The target is a RelE/ParE family toxin from a type II toxin-antitoxin system of Roseateles. Its site is mostly helical, with a short stretch of strand and a few loop residues, and mixes nonpolar with charged side chains.

Target sequence: MAAPVYVVEGFRRWMRKQPLRELDLCRAVAEMTRGLVDADLGSGLVKKRIGRSGAGKRSGYRVLVARRNEGPWFFVEGYAKNQQGNVEGAELRAFQRYGLALMTMSSPELLAAVGQGKLKEVNCDEETEVSAGQANPARGAAVA

Starting minibinder, 64 residues: MREYTLEEAREILEEYKEKLSPTILEFVLFLFFQADNQDLSDETYEALKKAVIEVIEEIYEEAQ

Folding the sequences together gives this model.
Amino acid sequence: MAAPVYVVEGFRRWMRKQPLRELDLCRAVAEMTRGLVDADLGSGLVKKRIGRSGAGKRSGYRVLVARRNEGPWFFVEGYAKNQQGNVEGAELRAFQRYGLALMTMSSPELLAAVGQGKLKEVNCDEETEVSAGQANPARGAAVA
Amino acid sequence: MREYTLEEAREILEEYKEKLSPTILEFVLFLFFQADNQDLSDETYEALKKAVIEVIEEIYEEAQ
Repeated sequence: MAAPVYVVEGFRRWMRKQPLRELDLCRAVAEMTRGLVDADLGSGLVKKRIGRSGAGKRSGYRVLVARRNEGPWFFVEGYAKNQQGNVEGAELRAFQRYGLALMTMSSPELLAAVGQGKLKEVNCDEETEVSAGQANPARGAAVA
Repeated sequence: MREYTLEEAREILEEYKEKLSPTILEFVLFLFFQADNQDLSDETYEALKKAVIEVIEEIYEEAQ
């Protein structure tokens, strides 16, 4: 059971200008769940390189991601490969504070923010038409 | 460094918002929006307030 994945409004706007897809974020989450991050920035904030499927991950983009323990993932900032990827000083502290605030929000509060359009939930599960009966044995039980 | 209320932090933000990077401004506005538009738990409210105040204090001090 995967933890929820959210993107903040600014990250979503940045992402639309890149050849990145939500699938690329989902792969990054899977890798980070296994401990594969590019830098631990403290306070739950990490830097992770991502790229399009099939492109080398180290040649792609960099993202800042916040996470609490086994809680939700929050994508808070992104950089193209030719942009500054080093965050330090006041900007780093600001992202850490943002991430900590997001980590404190409860699931209902996060879902309310999604309803406002201020967060977007990324669907990393194959739950679209998956439940369309392939894995539902209850339909077969009616045979007896 | 003095203690700010959330309303004092909002007033400071209005004075200095032109000096914030767009990304920082956006997350501060996000936090204010949640405080204004949700019935937040006490824990969440205090965390959002702390985050906003600390960002504002740092920017205010750099502007001095």

The binder meets the site with helix 2, helix 3 and the loop between them. All structures here are predicted, and every outcome is computed from their interfaces, not measured. Each step swaps binder residues in the incumbent, the best design so far.

## Step 1: Positions 51 and 54

On helix 3, Ala51 and Glu54 both touch target Arg97, the glutamate through a salt bridge. What does Ala51→Trp/Glu54→Gln do?

Result: Predicted affinity decreases sharply, and no reliable complex emerges. Crowding by tryptophan, the lost charge or both may be responsible.

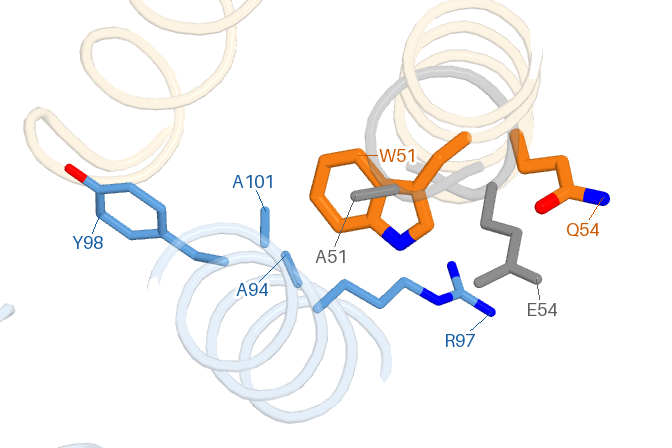
Ala51→Trp/Glu54→Gln near target Arg97 and Tyr98, with old side chains gray, new ones orange and target residues blue. Here and below, any dashes link polar atoms that lie close in one sampled model; only those that persist from model to model count as bonds in the text.

## Step 2: Positions 38 and 39

In the loop, Gln38 hydrogen-bonds to the backbone of target Glu109 and touches Ala112, while Asp39 only grazes Glu109. How does Gln38→His/Asp39→Ser fare?

Result: It scores below the incumbent. Ser39 remains peripheral and His38 finds no lasting partner, perhaps because its ring cannot reproduce glutamine's reach.

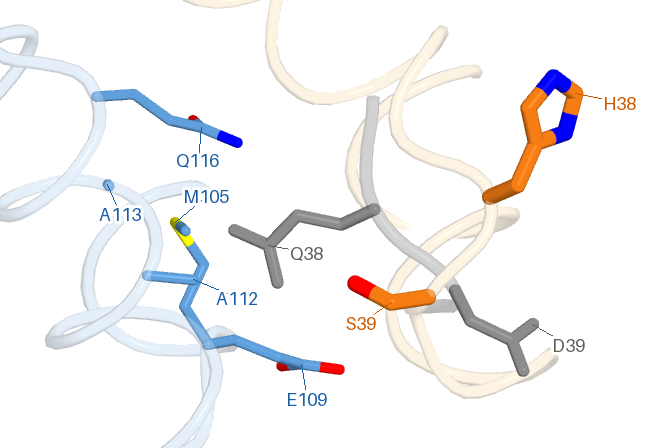
Gln38→His/Asp39→Ser beside target Glu109 and Ala112.

## Step 3: Positions 38 and 62

Gln38→Ile/Glu62→Met replaces that same glutamine and a helix 3 glutamate that brushes target Ala90. Do nonpolar side chains suit these spots?

Result: The pair is predicted to be very damaging, and the binder cannot be placed with confidence. Isoleucine's side chain cannot hydrogen-bond, which may contribute.

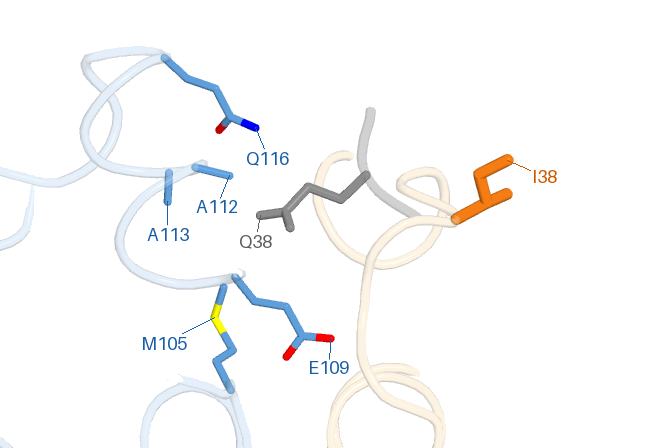
Gln38→Ile laid onto the incumbent's pose, near target Glu109 and Ala112.

## Step 4: Positions 23 and 30

On helix 2, Thr23 hydrogen-bonds to target Glu77, and Phe30 nestles among target Tyr98, Leu102, Met105, Ala113, Lys118 and Leu119. What happens when Thr23→Ser/Phe30→Ala shrinks both?

Result: The swaps are expected to hurt badly, and the pose becomes uncertain. Serine keeps a hydroxyl, so the missing ring is the likelier cause.

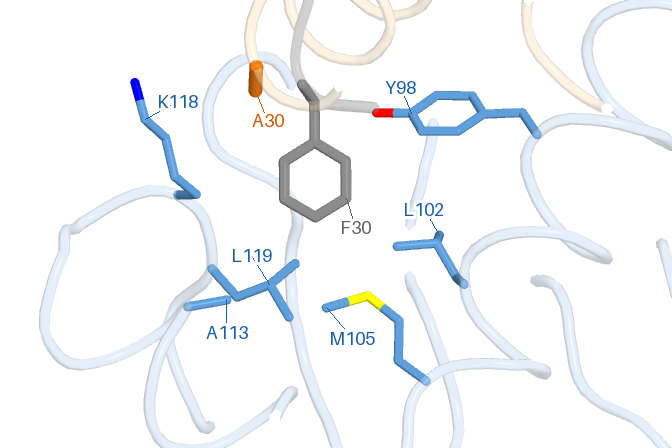
Phe30→Ala among target Tyr98, Leu102 and Met105.

## Step 5: Positions 41 and 51

The backbone of loop residue Ser41 hydrogen-bonds to target Glu109, and Ala51 rests against target Arg97. Where does Ser41→Asp/Ala51→Leu land?

Result: It scores far below the incumbent, without a dependable pose. Aspartate may repel Glu109, or leucine may need more room than is available.

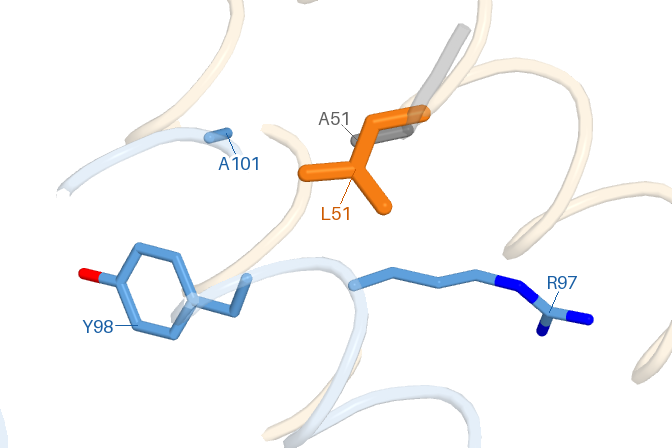
Ala51→Leu laid onto the incumbent's pose, by target Arg97, Tyr98 and Ala101.

## Step 6: Positions 30 and 33

One turn beyond Phe30 and its largely nonpolar patch, Phe33 leans on target Gln116 and Lys118. What follows from Phe30→Asn/Phe33→Ser?

Result: Predicted affinity decreases steeply, leaving no trustworthy complex. Small polar groups probably cannot cover the surface that the rings bury.

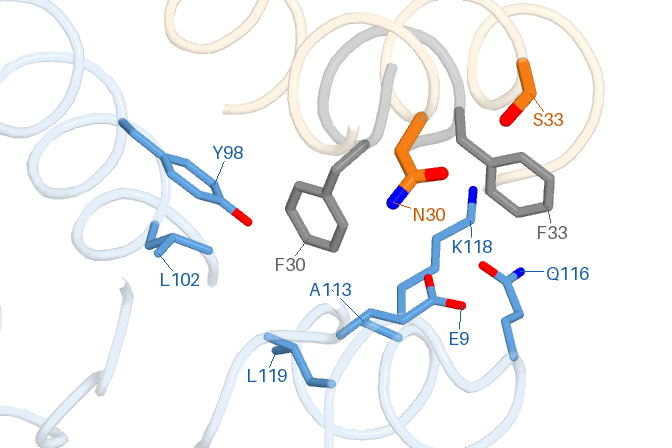
Phe30→Asn/Phe33→Ser facing target Leu102, Gln116 and Lys118.

## Step 7: Positions 47 and 58

On helix 3, Ala47 touches target Thr104, and Glu58 forms salt bridges with target Arg93 and Arg97. Does Ala47→Glu/Glu58→Asp help or hurt?

Result: It is expected to hurt greatly. With no reliable pose to inspect, a poorly accommodated charge at 47 cannot be told apart from a shorter reach at 58.

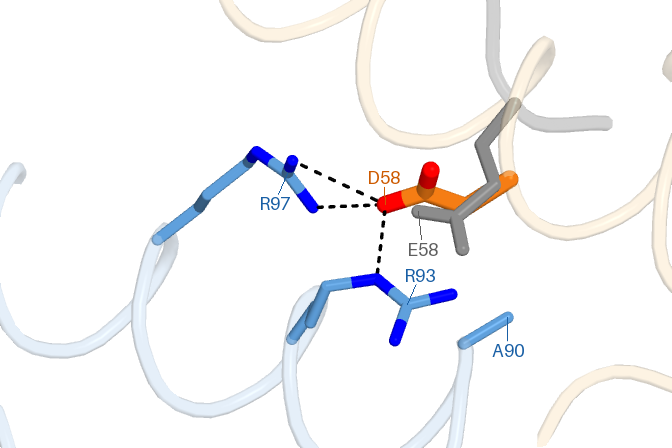
Glu58→Asp near target Ala90, Arg93 and Arg97.

## Step 8: Positions 24 and 30

Ile24, on helix 2, meets target Glu91 and Ala94, while Phe30 fills the patch around target Leu102. Ile24→Leu/Phe30→Leu keeps both hydrophobic, so what should we expect?

Result: The swaps are predicted to diminish binding severely, and the binder's placement is unresolved. Shape apparently matters as well as hydrophobicity, at one position or both.

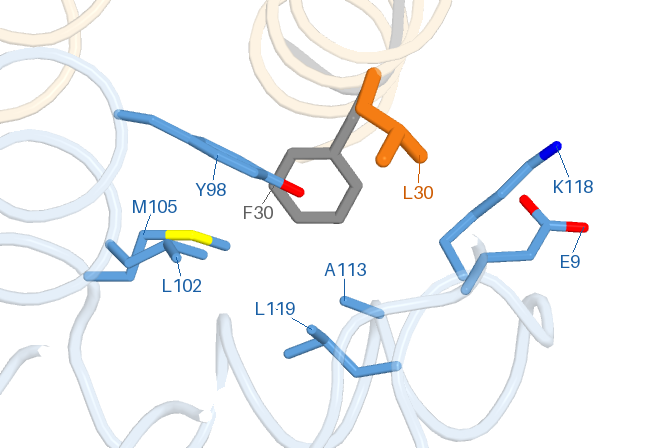
Phe30→Leu laid onto the incumbent's pose, among target Tyr98, Leu102 and Lys118.

## Step 9: Positions 38 and 58

Gln38 holds the backbone of target Glu109, and Glu58 pairs with target Arg93 and Arg97. How does Gln38→Ile/Glu58→Met compare?

Result: It scores far below the incumbent and yields no convincing complex. Neither new side chain can keep those polar links, a plausible explanation.

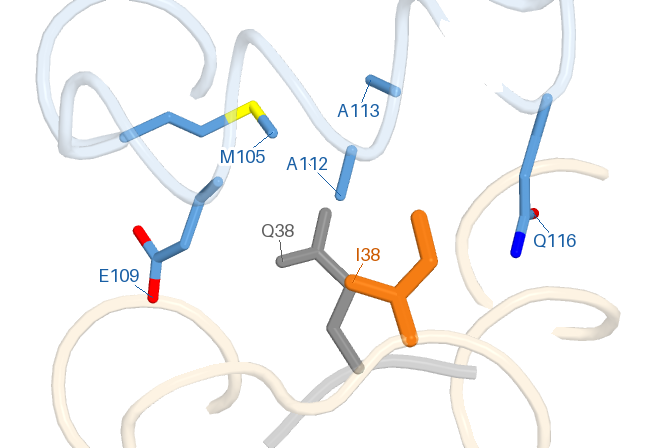
Gln38→Ile beside target Glu109, Ala112 and Gln116.

## Step 10: Positions 43 and 44

Early in helix 3, Glu43 touches target Thr104, while Thr44 hydrogen-bonds to that residue's backbone and to target Glu109. What comes of Glu43→Tyr/Thr44→Tyr?

Result: The tyrosines are predicted to be highly damaging, with no settled pose. A bulky ring may not fit where threonine approaches so closely.

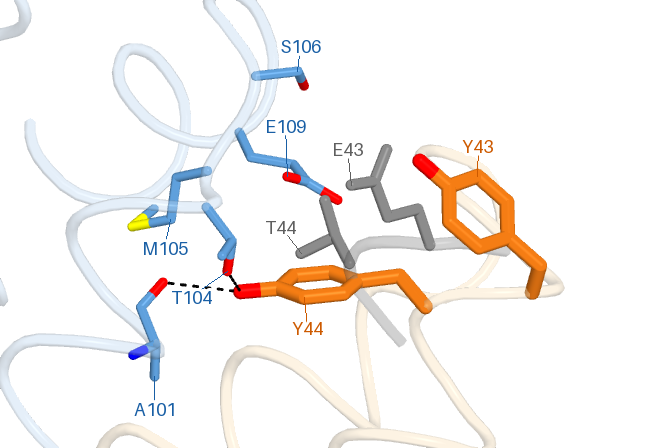
Glu43→Tyr/Thr44→Tyr near target Thr104, Met105 and Glu109.

## Step 11: Positions 27 and 58

Phe27, on helix 2, lies against target Ala94 and Tyr98, and Glu58 bridges the two target arginines. What about Phe27→Lys/Glu58→Asp?

Result: Predicted affinity increases greatly, and this becomes the incumbent. Lys27 forms a salt bridge with target Glu77, hydrogen-bonds to the backbone of Val76, and lies along Phe95 and Tyr98. Asp58 keeps both arginine bridges. Lysine probably suits this spot because its carbon chain covers aromatic surface while its charged tip reaches polar partners, though neither swap is tested alone.

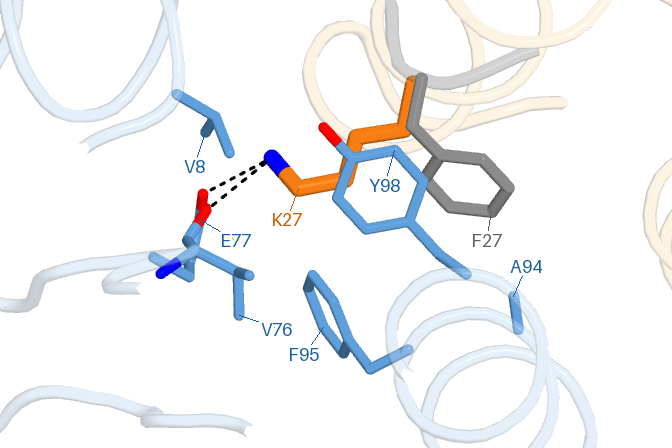
Phe27→Lys among target Val76, Glu77, Phe95 and Tyr98.

## Step 12: Positions 23 and 47

Thr23 still hydrogen-bonds to target Glu77, and Ala47 touches target Thr104. Which way does Thr23→Asp/Ala47→Met move the prediction?

Result: It scores below the new incumbent. Met47 adds contact with target Ala101, but Asp23 trades the hydrogen bond for a negative charge beside Glu77, and repulsion likely outweighs the gain.

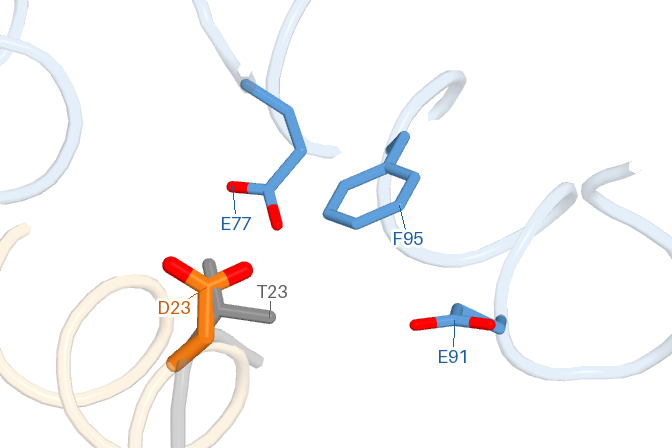
Thr23→Asp near target Glu77, Glu91 and Phe95.

## Step 13: Positions 24 and 34

Ile24 now contacts target Glu91, Ala94 and Phe95. Further along helix 2, Gln34 touches target Met105 and hydrogen-bonds to Gln116. How does Ile24→Met/Gln34→Phe do?

Result: It is predicted to diminish binding substantially. Met24 loses Glu91, and Phe34 reaches target Ala113 but gives up the hydrogen bond. Binder Phe30 loses Ala113, suggesting that the rings compete for space.

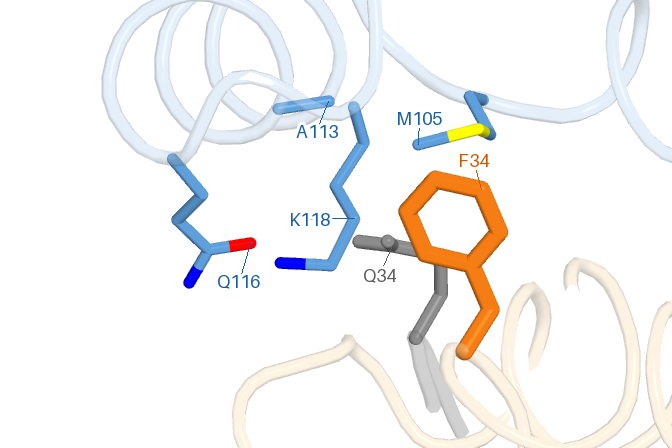
Gln34→Phe by target Met105, Ala113 and Gln116.

## Step 14: Positions 26 and 55

Glu26, on helix 2, forms a salt bridge with target Arg13 but sits near the like-charged Glu9. Val55, on helix 3, touches target Ala94 and Arg97. What does Glu26→Asp/Val55→Ile change?

Result: The pair is predicted to boost binding and is carried forward. Asp26 gives up Arg13 and hydrogen-bonds to the backbone of target Gly10, while Ile55 additionally reaches target Tyr98. Binder Glu62 also gains a salt bridge with target Arg93. Less repulsion from Glu9 and fuller packing may both contribute.

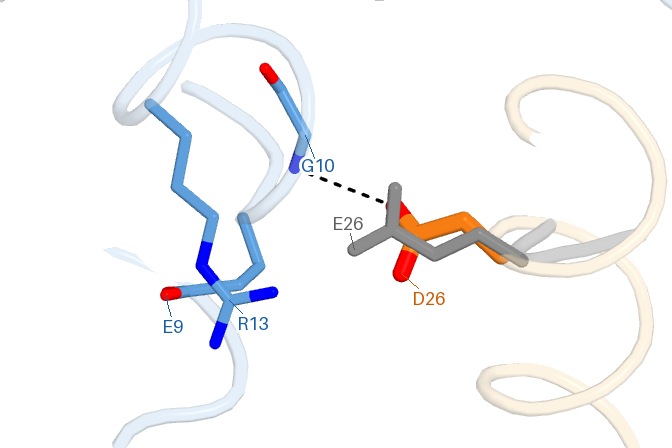
Glu26→Asp beside target Glu9, Gly10 and Arg13.

## Step 15: Positions 23 and 27

Thr23 and Lys27 both engage target Glu77. What is the effect of Thr23→Ser/Lys27→Ile?

Result: Predicted affinity decreases. Ser23 keeps its hydrogen bond, and Ile27 still touches target Phe95 and Tyr98, so the loss of lysine's links to Val76 and Glu77 is the likely cost.

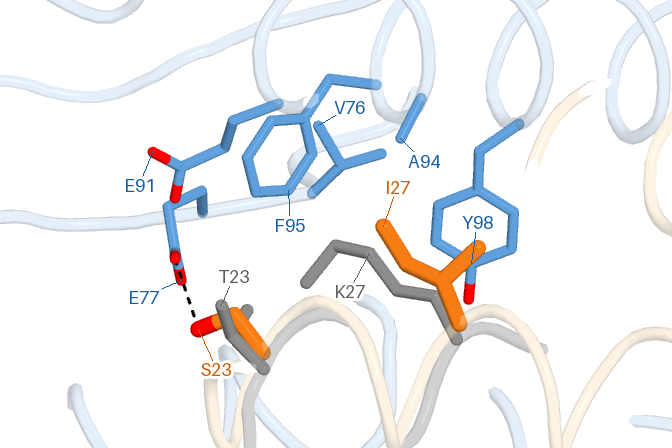
Thr23→Ser/Lys27→Ile near target Val76, Glu77 and Phe95.

## Step 16: Positions 24 and 55

Ile24 rests on target Phe95, and Ile55 on target Ala94, Arg97 and Tyr98. How are the acids of Ile24→Glu/Ile55→Asp received?

Result: They are predicted to be severely damaging, and no credible pose remains. Burying charges against largely nonpolar surface is probably too costly.

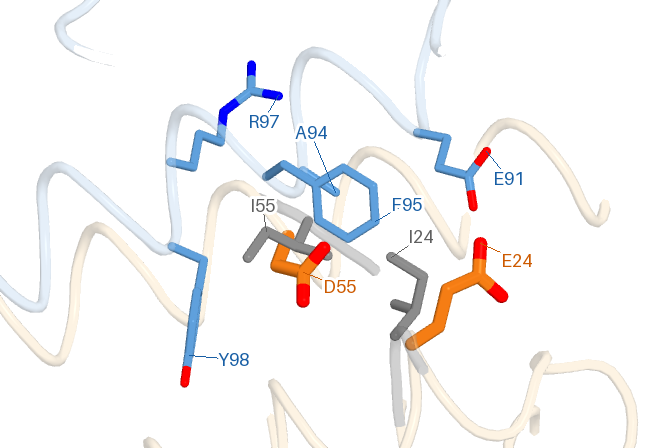
Ile24→Glu/Ile55→Asp laid onto the incumbent's pose, facing target Ala94, Phe95 and Tyr98.

## Step 17: Positions 33 and 37

Phe33 covers target Gln116 and Lys118, whereas Asn37, ending helix 2, has no consistent partner. What does Phe33→Ser/Asn37→Met bring?

Result: It is expected to hurt. Met37 picks up Gln116, but Ser33 hardly reaches Lys118, so the methionine seems not to make up for the ring.

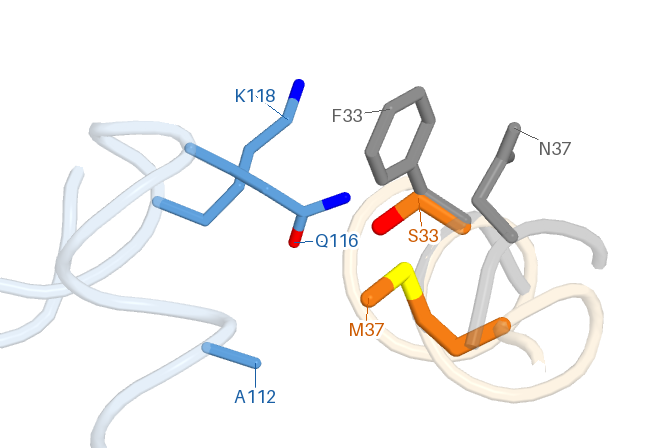
Phe33→Ser/Asn37→Met by target Ala112, Gln116 and Lys118.

## Step 18: Positions 30 and 37

Phe30 now sits against target Leu102, Ala113 and Lys118, with Asn37 still unengaged. Where does Phe30→His/Asn37→Met rank?

Result: It scores far below the incumbent. His30 hydrogen-bonds to target Tyr98 and the backbone of Lys118, and Met37 touches target Ala112, Ala113 and Lys118. These gains do not explain the drop, but His30's loss of nonpolar contact with Leu102 and Ala113 might.

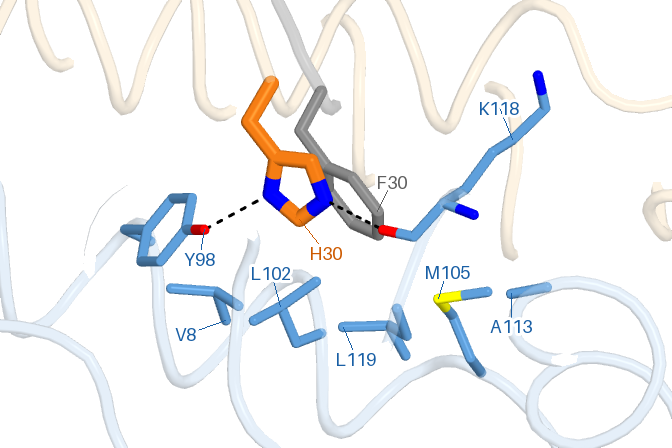
Phe30→His among target Val8, Tyr98, Leu102 and Lys118.

## What the target wants

The best design comes from step 14. It carries Glu26→Asp/Phe27→Lys/Val55→Ile/Glu58→Asp, and its predicted affinity is far above that of the start.

Final sequence: MREYTLEEAREILEEYKEKLSPTILDKVLFLFFQADNQDLSDETYEALKKAVIEIIEDIYEEAQ

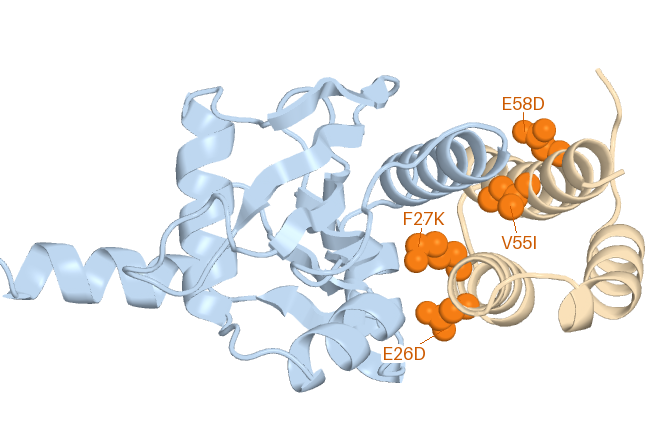
The final complex, with the target pale blue, the binder pale orange and side chains that differ from the start as orange spheres.

Because the swaps come in pairs, preferences at single positions are inferences. On binder helix 2, the predictions favor lysine at 27 and a hydroxyl at 23 for target Glu77, and a short acid at 26 near target Gly10. They also favor isoleucine at 24, phenylalanines at 30 and 33, and glutamine at 34 for target Gln116.

Around the loop, they favor keeping binder Gln38, Ser41 and Thr44, which hydrogen-bond to target Glu109 or Thr104. Along helix 3, they favor small residues at 47 and 51, isoleucine at 55, and acids at 54, 58 and 62 facing target Arg93 and Arg97.

The predictions disfavor an acid beside target Glu77, acids at binder positions 24 and 55, bulk at 44 or 51, smaller or polar replacements for Phe30, and hydrophobic substitutes for the hydrogen-bonding glutamines.